The target is a helix-turn-helix protein from Eggerthellaceae.

Target sequence: MREMTPTALSKYREARGMNRSDLARATGMQAGTIAWIETGRFVPYPSQLQKIADALDVDDPESLLAEIHEMQATS

Starting binder sequence: PDYLDRPGLTFEDLFDVLMAMNTFMQKSAGKVTPEIEAAFDQFLADFFEAEKAGDLEFLYRSTLRARAVFKKHGLWPEVMENLEARLAAKQ

All structures here are computed, so every effect on binding is a prediction rather than a measurement.

## Design 1: positions 15 and 45

The starting binder, our current lead, receives tyrosine in place of Phe15 and leucine in place of Ala45. Phe15, in helix 1, rests against the target's Trp36 and Arg41, while Ala45, in helix 2, touches target Gln30. Placed in the current lead, the pair shifts predicted binding unfavorably.

Tyr15 touches the target's Arg2 and Trp36 and hydrogen-bonds to its Arg41 backbone, and Leu45 still meets Gln30. These contacts do not explain the decline, and neither substitution can be blamed alone.

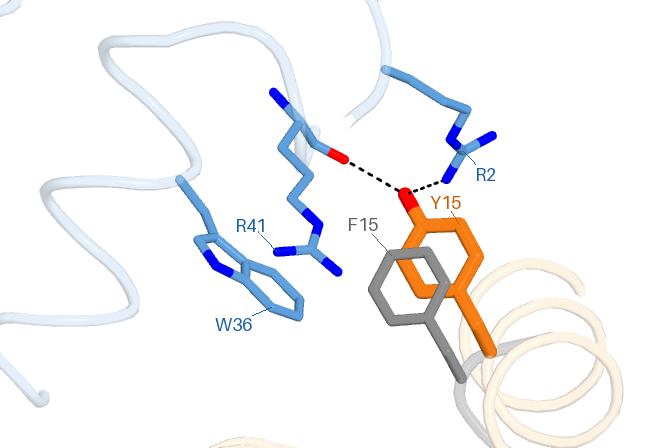
Tyrosine (orange) in place of binder Phe15 (gray), with target Arg2, Trp36 and Arg41 (blue). The close-ups each come from a single predicted structure, whose polar contacts are dashed; a bond that most other predictions lack is treated as absent in the text.

## Design 2: position 23

Glutamate goes in place of the binder's Thr23, a helix 1 residue with no lasting contact to the target. On this prediction, the substitution would make binding about the same.

Glu23 also stays clear of the target, so its added charge probably has little to act on. The current lead is kept.

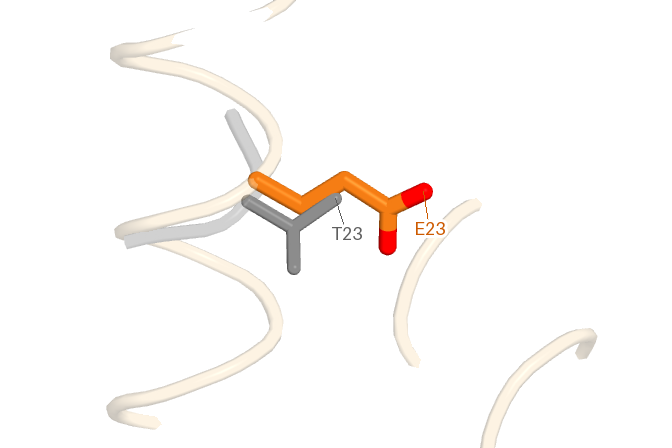
Glutamate in place of binder Thr23, with no target residue near enough to draw.

## Design 3: positions 22 and 25

Binder helix 1 takes methionine in place of Asn22 and tryptophan in place of Met25. Asn22 lies against target Phe42 and hydrogen-bonds to the backbone of target Val43, and Met25 leans on target Tyr45. The model suggests that the pair may render the binder far less potent at binding than the current lead.

No reliable bound arrangement emerges. Methionine cannot reproduce an amide's hydrogen bonding, and tryptophan may crowd Tyr45, so either could contribute.

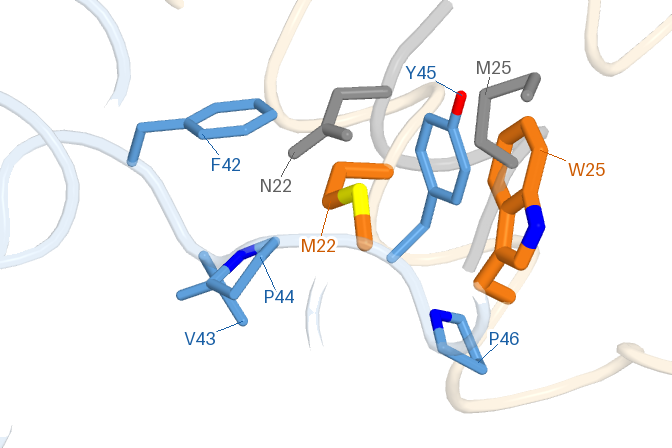
Methionine and tryptophan in place of binder Asn22 and Met25, with target residues Phe42 through Pro46.

## Design 4: positions 22 and 26

Valine stands in place of binder Asn22, and isoleucine in place of Gln26, a helical turn away. Both original amides hydrogen-bond to the target's Val43 backbone, with Asn22 also touching its Phe42, and Gln26 its Val43 and Tyr45. Here is the call for this pair: predicted binding is sharply down.

The model cannot place this binder with any certainty. Neither new side chain can form hydrogen bonds, and both branch at the beta carbon, which can be awkward in a helix. Either property might matter.

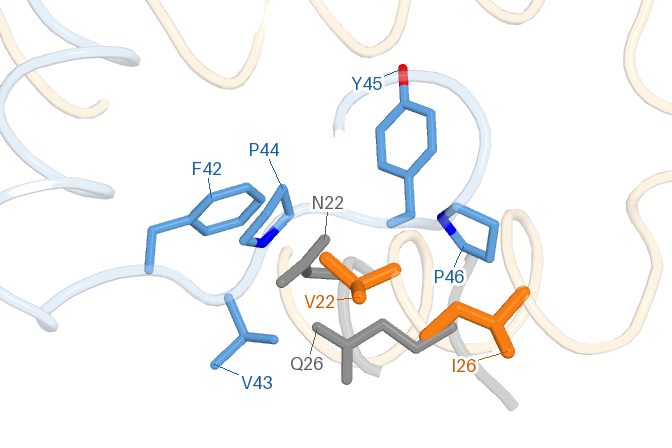
Valine and isoleucine in place of binder Asn22 and Gln26, with target residues Phe42 through Pro46.

## Design 5: position 37

Binder helix 2 receives tryptophan in place of Glu37. The glutamate sits against the target's Tyr45, hydrogen-bonds to its Tyr45 and Ser47, and forms a salt bridge with its Lys51. The substitution greatly reduces predicted affinity.

The complex is too uncertain to read contacts from. A plausible reason for the loss is that this polar patch suits a hydrogen-bond acceptor, a role the bulky indole ring cannot fill.

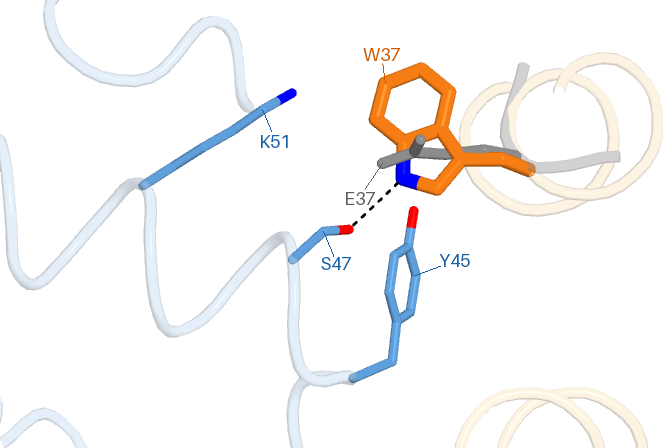
Tryptophan in place of binder Glu37, with target Tyr45, Ser47 and Lys51.

## Design 6: position 29

Proline goes in place of Ala29, in the loop between the binder's first two helices, where alanine has no persistent target contact. Placed in the current lead, proline shifts predicted binding favorably, and this design becomes the current lead.

Pro29 has no persistent contact either, so direct interactions do not explain the gain. Proline restricts backbone rotation and may help the loop hold the two binding helices in position.

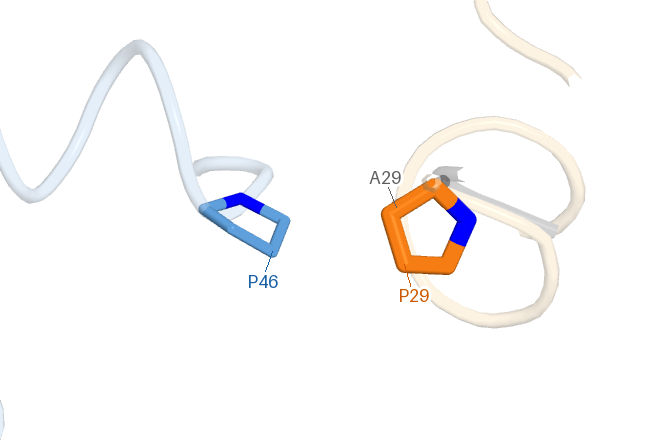
Proline in place of binder Ala29, with target Pro46.

## Design 7: positions 48 and 71

With Pro29 retained, the binder takes isoleucine in place of Phe48 and glutamate in place of Lys71. Phe48, in helix 2, covers the target's Gln30, Gly32, Thr33 and Trp36, whereas Lys71, in helix 3, has no regular partner on the target. On this prediction, the pair would make binding stronger, and both join the current lead.

Ile48 touches the same target residues except Gln30, and Glu71 remains unengaged. Elsewhere, binder Gln26 gains a hydrogen bond to the backbone of target Pro44, while binder Leu44 leaves target Thr33. The smaller isoleucine may let the helices settle better, but its effect cannot be separated from the charge reversal at position 71.

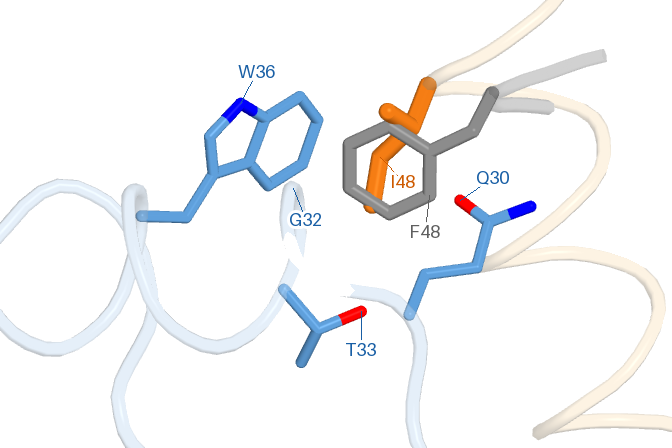
Isoleucine in place of binder Phe48, with target Gln30, Gly32, Thr33 and Trp36.

## Design 8: position 45

Glutamate is set in place of binder Ala45, which in the current lead touches target Gln30 and hydrogen-bonds to it through the binder's backbone. Here is the call for glutamate: predicted binding is essentially flat.

Glu45 still touches Gln30, though without the hydrogen bond. The position seems to have room for a longer side chain but gains nothing from this one, and alanine stays.

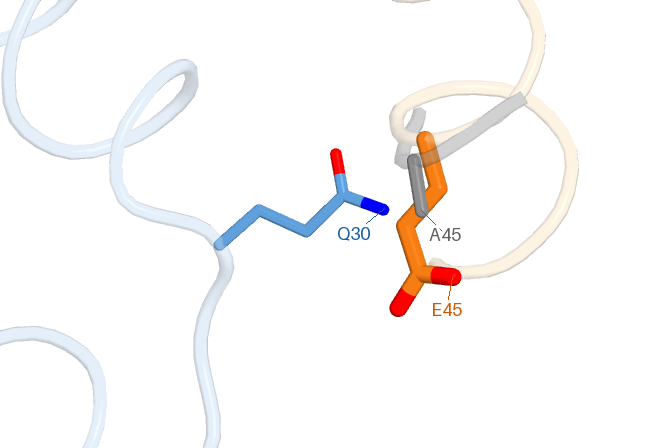
Glutamate in place of binder Ala45, with target Gln30.

## Design 9: position 26

Asparagine in place of binder Gln26 shortens the side chain by one carbon. The glutamine hydrogen-bonds to the target's backbone at Val43 and Pro44 and rests on its Tyr45. Placed in the current lead, asparagine leaves predicted binding about where it was.

Asn26 keeps the Tyr45 contact but makes neither hydrogen bond, which suggests that those bonds add little net strength. The current lead retains Gln26.

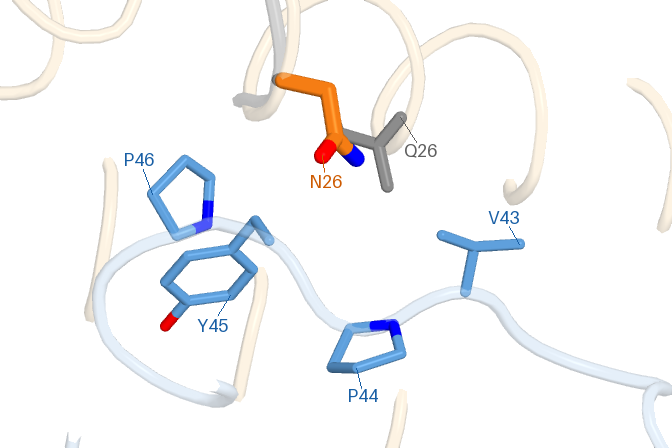
Asparagine in place of binder Gln26, with target Val43, Pro44, Tyr45 and Pro46.

## Design 10: position 26 again

Now tyrosine goes in place of binder Gln26, with its links to target Val43, Pro44 and Tyr45. On this prediction, tyrosine would make binding weaker.

Tyr26 spreads over the target's Val43, Tyr45 and Pro46 and keeps a hydrogen bond to its Pro44 backbone. Losing the Val43 bond is an unlikely explanation, since asparagine loses it too. The ring's bulk may instead fit poorly, however much surface it touches.

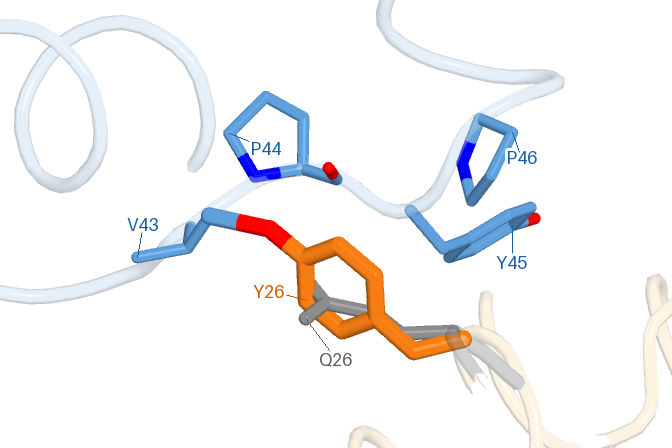
Tyrosine in place of binder Gln26, with target Val43, Pro44, Tyr45 and Pro46.

## Design 11: positions 37 and 51

Binder helix 2 takes phenylalanine in place of Glu37 and glutamine in place of Glu51. In the current lead, Glu37 touches target Tyr45 and hydrogen-bonds to it and to target Ser47, while Glu51 forms a salt bridge with target Arg41. Relative to that design, the pair may render the binder far less potent in predicted binding.

Phe37 touches Tyr45 without hydrogen bonding, and Gln51 holds Arg41 by a hydrogen bond alone. Binder Leu18 also loses target Trp36, and binder Gln26 its bond to target Pro44. Design 5 makes the aromatic ring at position 37 a reasonable suspect, though the lost salt bridge may contribute.

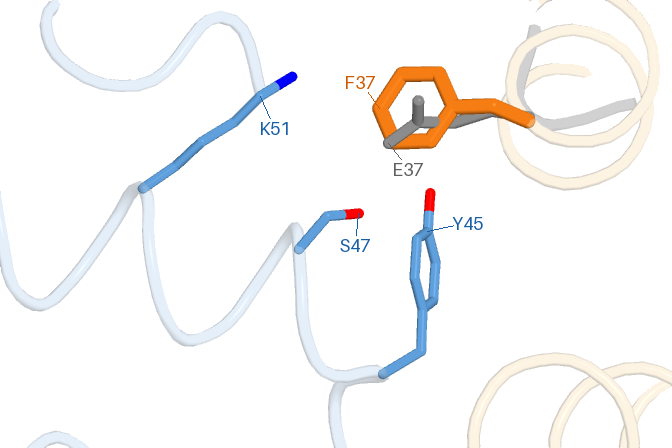
Phenylalanine in place of binder Glu37, with target Tyr45, Ser47 and Lys51.

## Design 12: positions 25 and 40

The binder receives glutamate in place of Met25 and alanine in place of Phe40. From helices 1 and 2 respectively, both original residues press against target Tyr45, and Phe40 also meets target Phe42. Here is the call for this pair: computed binding is steeply down.

The model finds no dependable docking. Removing a ring and adding a charge beside it probably disrupts the nonpolar surface that receives these target aromatics, though each substitution's share is unknown.

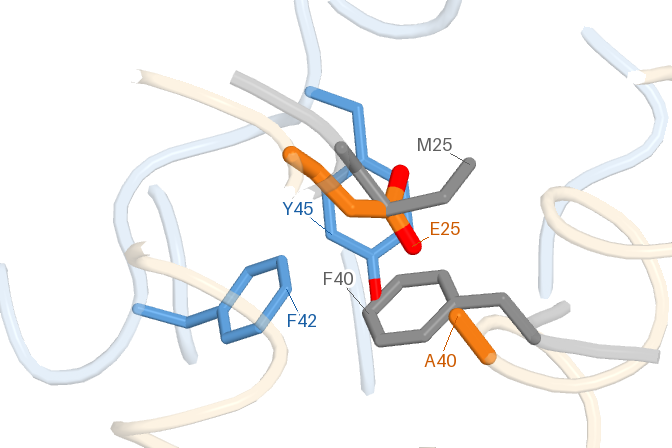
Glutamate and alanine in place of binder Met25 and Phe40, with target Phe42 and Tyr45.

## Design 13: positions 22 and 44

Isoleucine stands in place of binder Asn22, and tyrosine in place of Leu44. Asn22 engages the target's Phe42 and Val43 backbone, while Leu44, in helix 2, nestles against its Trp36 and Phe42. The double substitution greatly reduces predicted affinity.

The binder's placement is unresolved. Tyrosine may be too large for the leucine site, and isoleucine gives up the amide. All three designs that replace Asn22 fare badly, but each carries a second substitution.

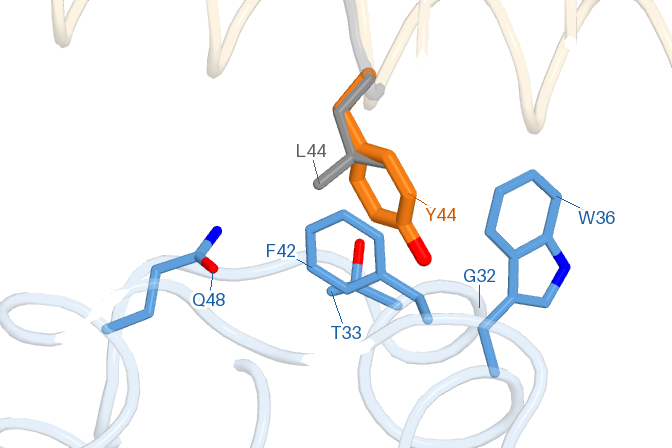
Tyrosine in place of binder Leu44, with the variant laid onto the earlier design's pose beside target Gly32, Thr33, Trp36, Phe42 and Gln48.

## Design 14: position 51

Tryptophan goes in place of binder Glu51, the salt-bridge partner of target Arg41. Placed in the current lead, it shifts predicted binding unfavorably.

Trp51 lies against the target's Trp36 and Arg41, but binder Leu18 and Leu44 both lose touch with Trp36. The new ring apparently fails to repay the loss of the charge pair and the existing packing.

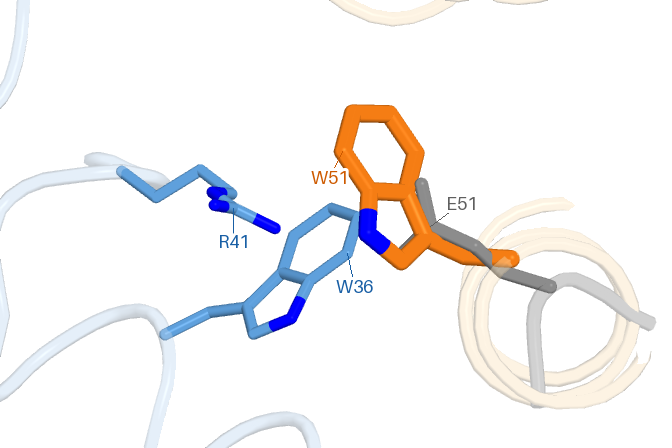
Tryptophan in place of binder Glu51, with target Trp36 and Arg41.

## Design 15: position 18

Binder helix 1 takes tyrosine in place of Leu18, which rests against target Trp36. On this prediction, tyrosine would make binding much weaker.

Tyr18 keeps that contact and adds a hydrogen bond to the backbone of target Arg41, while binder Met19 loses target Phe42. The longer side chain may push the helix out of position, although the contacts alone hardly account for so large a drop.

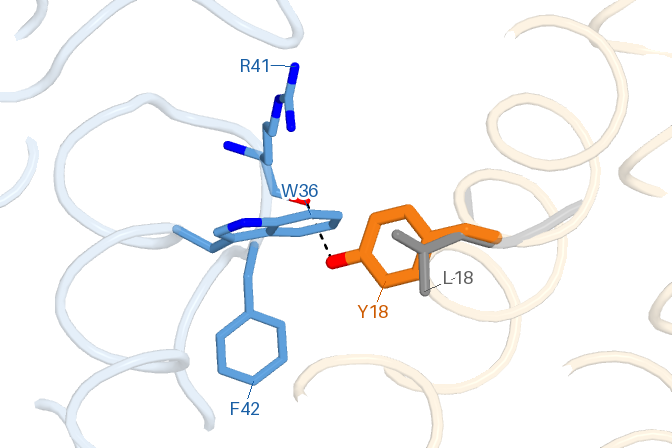
Tyrosine in place of binder Leu18, with the old binder laid onto the new pose beside target Trp36, Arg41 and Phe42.

## Design 16: position 48

Alanine is set in place of binder Ile48, which covers the target's Gly32, Thr33 and Trp36. According to the model, this may render the binder less potent at binding than the current lead.

Ala48 reaches only Trp36. Binder Leu44 regains target Thr33, but binder Phe15 and Leu18 both lose Trp36. Alanine is probably too small to fill this site and support the surrounding fit.

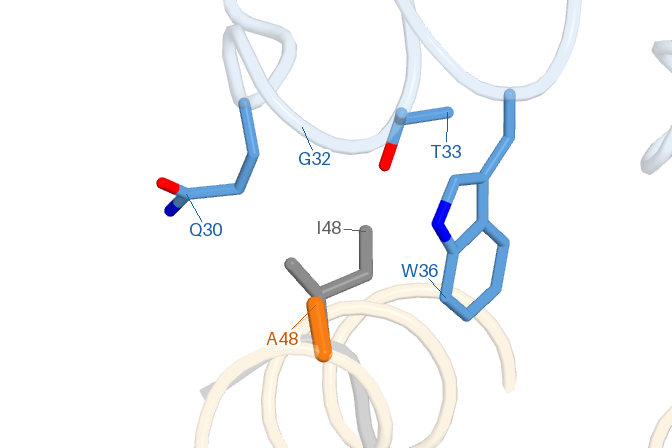
Alanine in place of binder Ile48, with target Gln30, Gly32, Thr33 and Trp36.

## Design 17: position 90

Arginine goes in place of Lys90 in binder helix 4, where the lysine sits near another positive charge, target Arg2. Here is the call for arginine: predicted binding is roughly flat.

Arg90 leaves the same charge near Arg2, so any repulsion presumably persists. Lysine is kept.

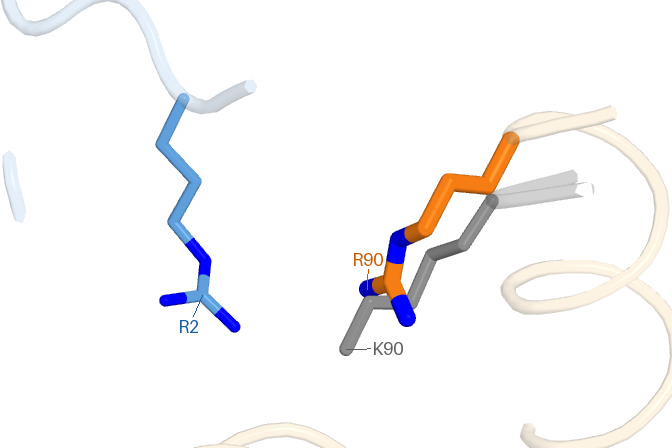
Arginine in place of binder Lys90, with target Arg2.

## Design 18: position 40

Tyrosine in place of binder Phe40 adds a hydroxyl to the ring that meets the target's Phe42 and Tyr45. The substitution reduces predicted affinity.

Tyr40 touches both aromatics, but binder Gln26 loses its hydrogen bond to target Pro44. Since Design 9 tolerates that loss, the likelier cost is fitting a polar hydroxyl into a snug, nonpolar site.

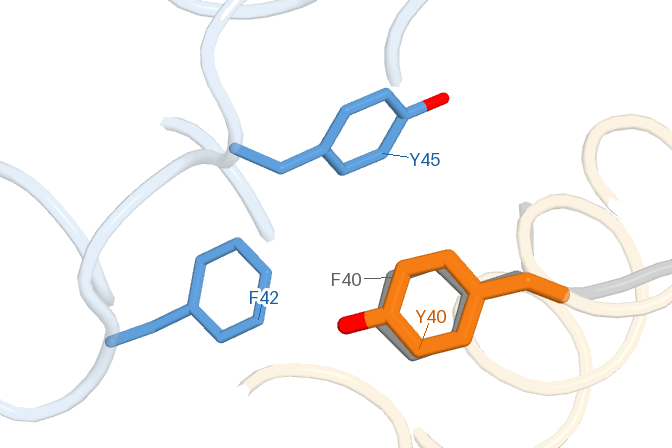
Tyrosine in place of binder Phe40, with target Phe42 and Tyr45.

## What the predictions favor

The best of the series is Design 7, which carries Pro29, Ile48 and Glu71. It is predicted to bind far better than the starting binder, and its interface is modeled with confidence.

Final binder sequence: PDYLDRPGLTFEDLFDVLMAMNTFMQKSPGKVTPEIEAAFDQFLADFIEAEKAGDLEFLYRSTLRARAVFEKHGLWPEVMENLEARLAAKQ

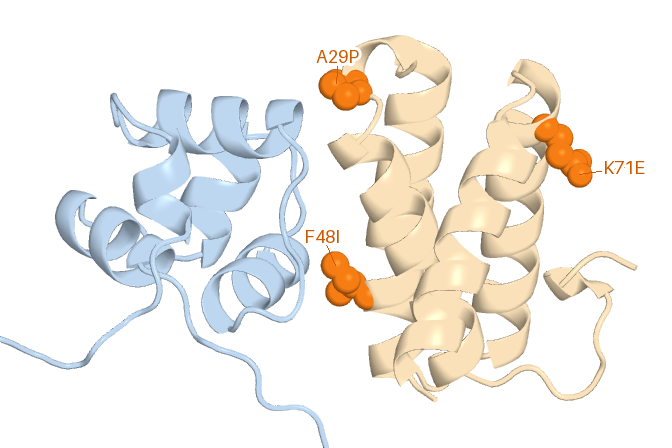
The whole final complex, with the target pale blue, the binder pale orange and the side chains that differ from the start as orange spheres.

The predictions favor a closely fitted nonpolar surface on binder helices 1 and 2, built around three target aromatics. Target Trp36 is met by binder Phe15, Leu18, Leu44, Phe47 and Ile48, while target Phe42 and Tyr45 rest on a patch that includes binder Met19, Met25 and Phe40. Single substitutions favor leucine over tyrosine at position 18, phenylalanine over tyrosine at 40, and isoleucine over alanine at 48.

Around that core, the favored binder offers polar partners: Glu37 for target Tyr45 and Ser47, Asp41 (never varied) for Tyr45, and Glu51 for target Arg41. Binder Asn22 appears worth keeping for the target's Val43 backbone, though the evidence comes only from paired substitutions. Binder position 26 accepts either amide, and proline is favored in the loop at 29.

The predictions argue against putting aromatic rings at binder positions 18, 26, 37 and 51, even where they add contacts, and against stripping away the nonpolar side chains that cover the target's aromatics.